A tryptophan on one helix of 5-formyltetrahydrofolate cyclo-ligase from Corynebacterium was the landmark of this site, which also took in a largely hydrophobic loop and an arginine-bearing strand. The binder was a nanobody. Every structure and binding outcome here was predicted by computer, and none was measured in an assay.

Target sequence: MQQSDGASGGYDGAFGSHSAGNSIADHKKGYRRRIRRMRRELSDATLRAWDEQLVAQLVTAIDDIATTLQRTDDEPLVIATYLPVANEPGAHTPDGFIPSLLSALDERIPCRAVIPRVEDKRQLSWHPWSPDSLVTTSFGIREPDKRSTPAPFDNVDIAIVPALAYDLAGYRLGQGGGYYDRALAARQSSFFHAIGLVHPHEILPTVPHDDWDVQLTTVVTALGRHRFLGS

Starting nanobody: EVQLVESGGGLVQPGGSLTLSCAASGFTFRFYYMAWYRQAPGKKRELVAAIDPLGFADYMDSVKGRFTISRDNAKNSVYLQMNSLRAEDTAVYYCARLGIYENQRNSWGQGTLVTVSS

The predicted pose of the binder on its target:
Amino acid sequence: MQQSDGASGGYDGAFGSHSAGNSIADHKKGYRRRIRRMRRELSDATLRAWDEQLVAQLVTAIDDIATTLQRTDDEPLVIATYLPVANEPGAHTPDGFIPSLLSALDERIPCRAVIPRVEDKRQLSWHPWSPDSLVTTSFGIREPDKRSTPAPFDNVDIAIVPALAYDLAGYRLGQGGGYYDRALAARQSSFFHAIGLVHPHEILPTVPHDDWDVQLTTVVTALGRHRFLGS
Amino acid sequence: EVQLVESGGGLVQPGGSLTLSCAASGFTFRFYYMAWYRQAPGKKRELVAAIDPLGFADYMDSVKGRFTISRDNAKNSVYLQMNSLRAEDTAVYYCARLGIYENQRNSWGQGTLVTVSS
């Protein structure tokens, strides 16, 4: 049963039929608009309540992955994470998302974080995070100092990968710039793990995807962790 | 605490229609997957339709095009519109809050009987 358009692949007809001319990119745009609208409708109280639970969910997921890694005790676990803003997961963490996550992990596993900086041509560079590592742009945005020495993404053990949605098969619907898609495509290794990160209502039955889109095996929300067991 | 109360079941002739309703309470309804399951006599309980918090739905193959799941987050309710009913649709229908996260169980209603007989 393959039908319909603008939003979905035609399972229930709720958004109309697919047409033969619709592209996956057009369907992705429709999903992004709907999810962004719902995020704008979330209250600060809801986001704060979720973010209080989210750090604990991530600590549990990271701890479980770390027990499967073959690492030496002399090297910290390298976690790629992000600086959430506005209504993104983690943006309402009382003491800050990254400090709270690292503080909770540090009592269990030596770890350090790297965060992305957007570069030209839709590329990300990764930079060590510390309490003093951020600078403020003229528009008030906080980002890594471009003078800091970039960390190679190949050295990351675990990546926290934000998105607008994940589906039950592990496909990701990102913001549309392709930044994480490129970084993840380069990292197909048994020594690398990615954890998808979305709000509780953003795990969907299916999302539009291309054959080359990367499929994650773990997604975390404030309400729990979902794993695609076929991996 | 979690309560799911189904209604709308009954006796209907083949080709007829019914609408099932499920009123939910005891949780923040709008953030959860909801589903309808059914269990025919002597058969295992099977998923009929599921709907996510954003209103995206999925269906078992045999009901696609005949059944429509929907939700009303303002009324904390989920519905199943059943059209073109067949004898094979005869079952007890259960509303469920799906546990999509690791180590979570479904929460179930009491069920409502649908009988399709000629």

Numbering is sequential along each chain and follows no antibody scheme. At the start, F31 in the nanobody's CDR1 lay against that tryptophan, W50, while Y33 covered the target's I203–P205 loop. CDR2 spanned this loop and the helical target residues Y31, R34, I35 and M38, and CDR3 ran along the strand bearing R225 and R227.

The first round combined Y33W/D52S. The nanobody's Y33 had rested on target L168, I203, L204 and P205, hydrogen bonding to the backbone of I203 and L204, and D52 had leaned on P205. The pair was predicted to be advantageous and became the baseline. In an adjusted pose, W33 covered the same residues and kept the bond to I203, while S52 only grazed the loop. A broader ring may have suited this greasy surface, as may the loss of a charge, but neither mutation was tested alone.

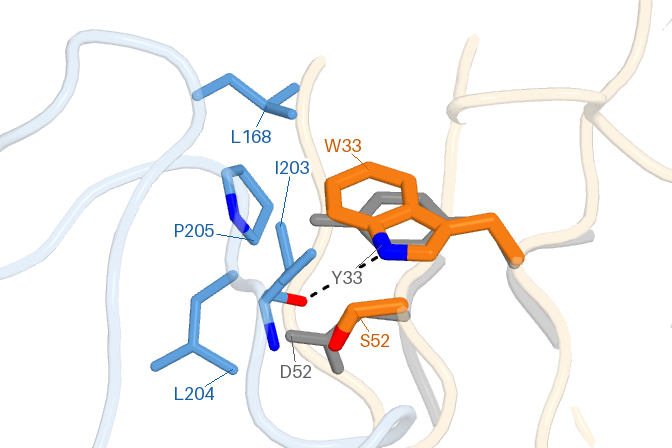
Y33W/D52S beside target L168, I203, L204 and P205, with old side chains gray, new ones orange and target residues blue. Here and below, any dashes link polar atoms that lie close in one sampled model; a bond that most other predictions lack is treated as absent in the text.

Next came R30T/G55Y/Y101F/E102D. R30 and G55 had been marginal, but Y101 had nestled among target I203, T221 and L223–R225, hydrogen bonding to T221, and E102 had formed salt bridges with R225 and R227. The set was computed to be unfavorable. T30 and Y55 stayed peripheral, F101 lost the hydrogen bond, and D102 kept the salt bridges without lying against the arginines. The missing hydroxyl and shorter acid were both plausible causes.

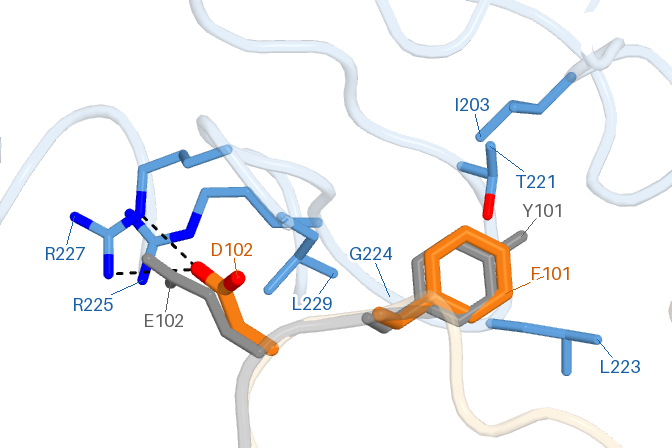
Y101F/E102D with target I203, T221, L223, R225 and R227.

L54H/E102W replaced a leucine that touched target I35, M38 and H201, along with the glutamate paired with R225 and R227. By the model, this variant was far less likely to bind. It could not be placed reliably, so there were no new contacts to read. A bulky neutral ring would presumably have forfeited the salt bridges, though the histidine may also have contributed.

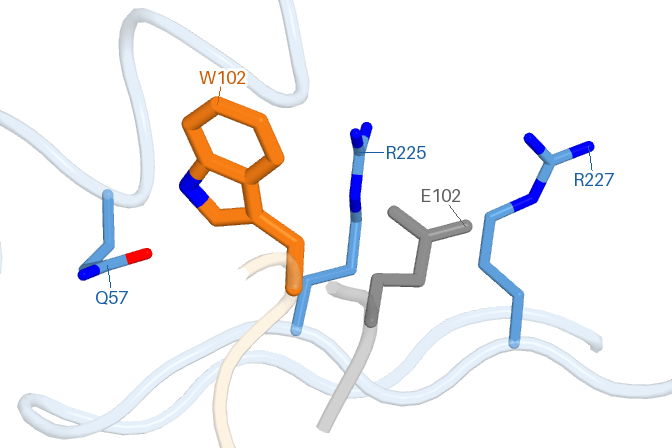
E102W near target Q57, R225 and R227, with the variant superimposed on the earlier pose.

The same leucine changed in L54Q/Q104V, together with a CDR3 glutamine that had hydrogen bonded to the backbone of target L223. These mutations were predicted to be damaging. Q54 gained a bond to the backbone of target H201 but let go of I35, and V104 found no lasting partner. The new polar contact may not have repaid the lost hydrophobic one, although the two mutations could not be separated.

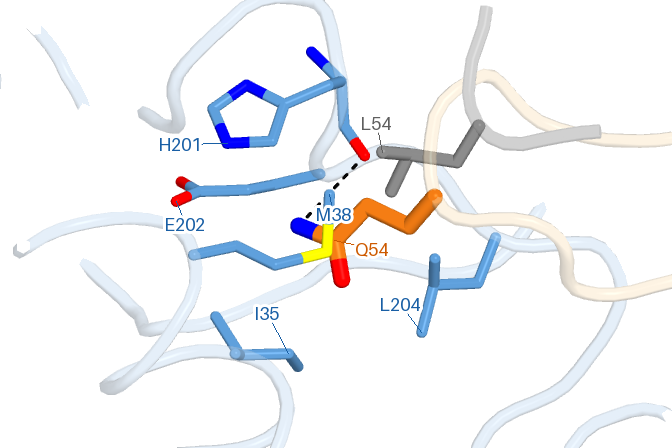
L54Q among target I35, M38, H201 and L204.

Round five, F56Y, added a hydroxyl to a CDR2 ring lying against target Y31, R34, L204 and P205. It was computed to be favorable and was carried forward. The tyrosine kept those neighbors, and the nanobody resettled so that L54 reached target L204. The hydroxyl probably suited the partly polar surroundings of R34 while leaving the ring's packing intact.

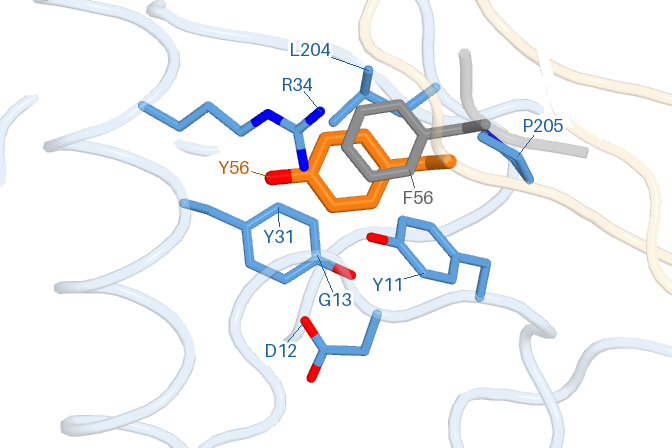
F56Y with target Y31, R34, L204 and P205.

F31W enlarged the CDR1 ring that sat on target L42, T46 and W50. The mutation was predicted to be tolerated, without a clear gain, so the baseline stood. W31 added target H201 to those contacts, while L54 slipped off L204, and the two changes may have offset each other.

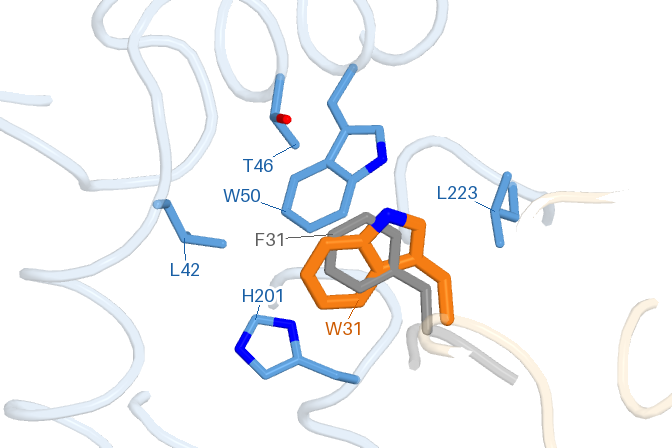
F31W against target L42, T46, W50 and H201.

In A57L/D58W, the alanine had only brushed target Y11 and P205, whereas the aspartate had touched Q3 and hydrogen bonded to S4 near the target's N terminus. The model made this variant less likely to bind. L57 reached target Y11 and D12, and Y101 gained a bond to the P200 backbone, but W58 merely skimmed P205 and L54 lost L204. A large ring left with little to cover may have been a liability.

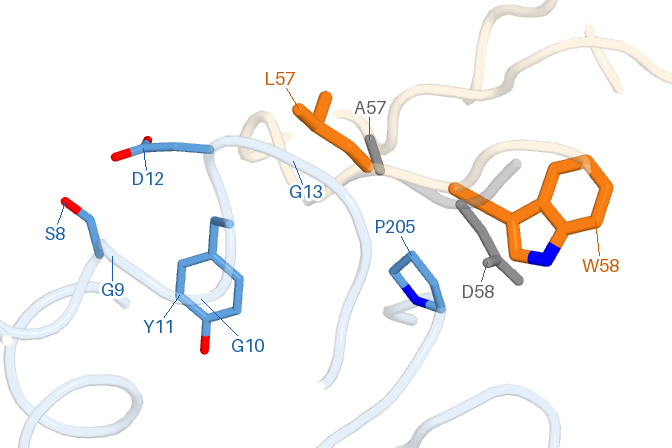
A57L/D58W near target S8–G13 and P205.

Y59Q altered a CDR2 residue with no consistent target partner. The computed effect was neutral, and the mutation was not kept. Q59 came just within reach of target F15, and in the altered pose the nanobody's W33 met Y11 while its L47 met Y11 and F15. These extra contacts with the target's N-terminal stretch apparently counted for little.

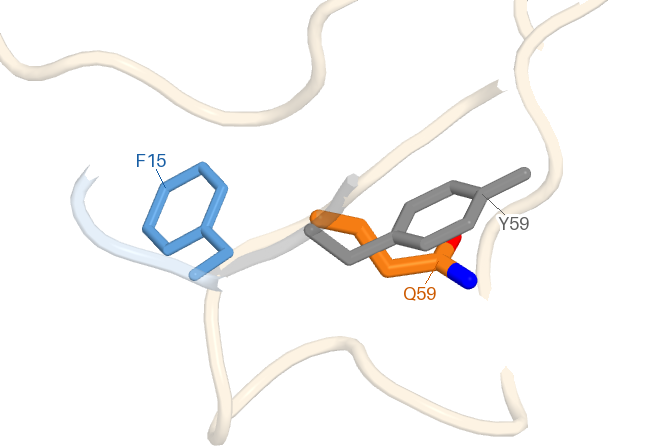
Y59Q beside target F15, with the old binder superimposed on the new pose.

Round nine, F31L, put an aliphatic side chain where the phenyl ring had covered target L42, T46 and W50. This was computed to be unfavorable. Leucine held W50 and picked up L223 but gave up L42 and T46, suggesting that it was too small to span the patch.

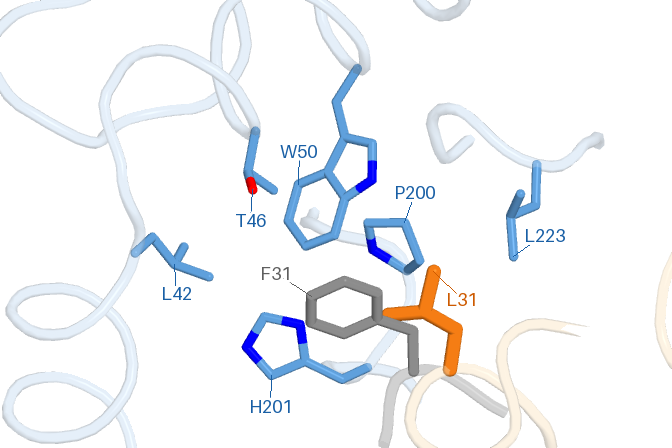
F31L with target L42, T46, W50 and L223.

F31W/D58K revisited the larger ring on that patch and reversed the charge of the aspartate beside target Q3 and S4. Predicted to be tolerated but no better, the pair left the baseline unchanged. W31 touched target L42, W50 and H201, and K58 lay against P205. The aspartate's N-terminal contacts therefore seemed dispensable.

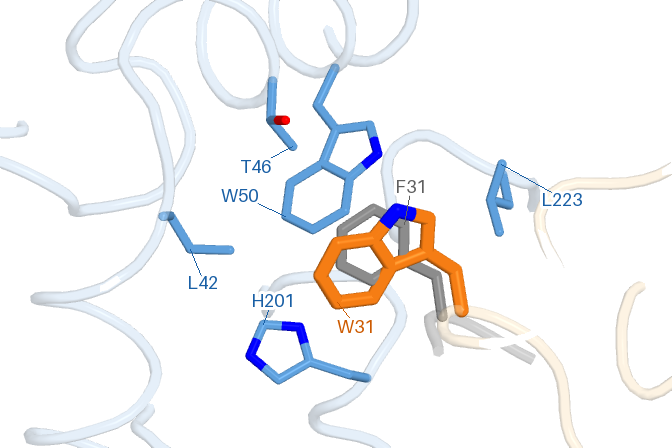
F31W, from the F31W/D58K variant, with target L42, T46, W50 and H201.

With F31A, the ring on target L42, T46 and W50 was cut back to a methyl group. The nanobody became less likely to bind, by the model. Alanine made only glancing contact with target W50, P200 and L223, which, like the leucine result, pointed to a need for a broad side chain here.

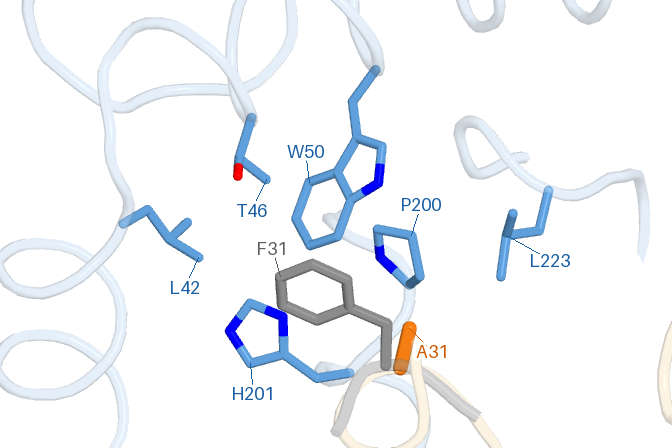
F31A near target W50, P200 and L223.

Round twelve brought F31W/L98P/Q104L/N106P. F31 had occupied the W50 patch and Q104 had bonded to the backbone of target L223, while L98 and N106 had no persistent contacts. The combination was predicted to be advantageous and became the baseline. W31 covered target L42, T46, W50 and H201, D58 gained P205, and L54 lost L204. None of the new CDR3 residues held onto the target, so the contacts did not explain the gain. Since F31W alone had been neutral, the CDR3 mutations probably contributed, perhaps through prolines restraining the loop.

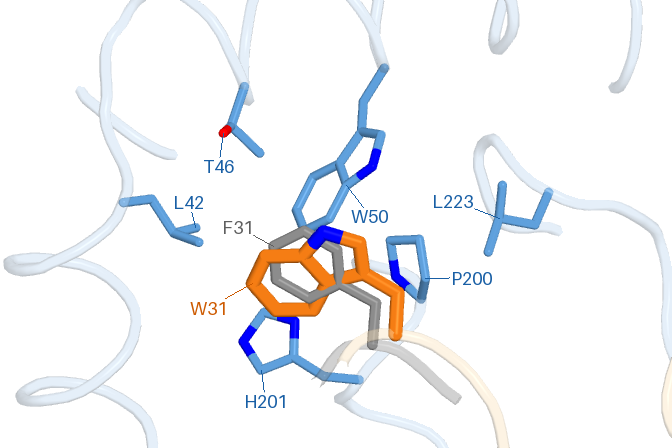
F31W, from the F31W/L98P/Q104L/N106P variant, among target L42, T46, W50 and H201.

G55D placed an acid where glycine had scarcely reached target R34. It was computed to make no real difference and was not retained. D55 did form a salt bridge with R34, but the cost of desolvating the charges, or of losing glycine's backbone freedom, may have canceled the benefit.

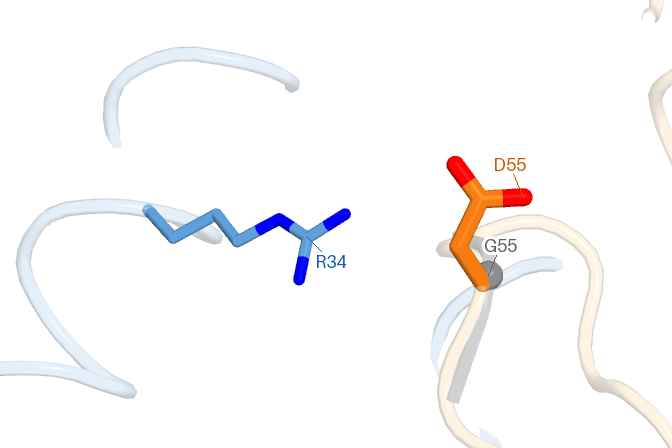
G55D next to target R34.

Y101V removed the ring that lay along target T221, L223, G224 and R225 and hydrogen bonded to T221. The mutation was predicted to be severely damaging. Valine still touched L223–R225 but lost T221 entirely, and E102 no longer rested against R227. The tyrosine's reach and hydroxyl probably helped seat CDR3 on the strand.

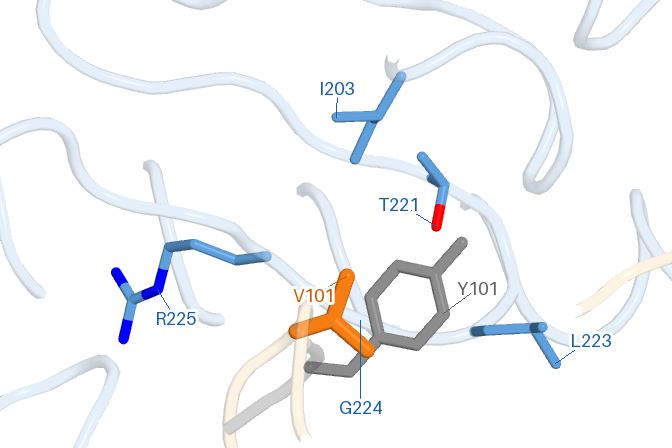
Y101V with target I203, T221 and L223–R225, the old binder superimposed on the new pose.

The best design was thus the baseline from round twelve, carrying F31W/Y33W/D52S/F56Y/L98P/Q104L/N106P. By the model it was far more likely to bind than the starting nanobody, and its interface was predicted with confidence.

Final nanobody: EVQLVESGGGLVQPGGSLTLSCAASGFTFRWYWMAWYRQAPGKKRELVAAISPLGYADYMDSVKGRFTISRDNAKNSVYLQMNSLRAEDTAVYYCARPGIYENLRPSWGQGTLVTVSS

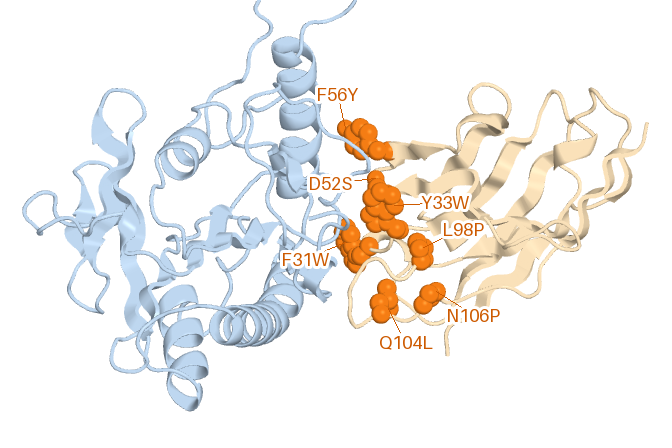
The final complex, with the target pale blue, the nanobody pale orange and side chains that differ from the start as orange spheres.

Against this target, the predictions favored aromatic side chains across the site and an acid at the arginine-bearing strand. In CDR1, that meant phenylalanine or tryptophan at 31 over target W50, and tryptophan at 33, introduced with serine at 52, on the I203–P205 loop. In CDR2, they favored leucine at 54 beside target M38 and H201, and tyrosine at 56 beside target Y31 and R34. In CDR3, they favored tyrosine at 101 reaching target T221 and glutamate at 102 facing R225 and R227, with the prolines at 98 and 106 and leucine at 104 supported only as a group alongside W31. The preferences at 54 and 102 were less certain, because those positions never changed alone.

The predictions argued against shrinking the rings at 31 or 101 and, more tentatively, against polar residues at 54, removal of the acid at 102, or added bulk at 57 and 58 together. An extra salt bridge to target R34 and more contact with the target's N-terminal stretch brought no computed advantage.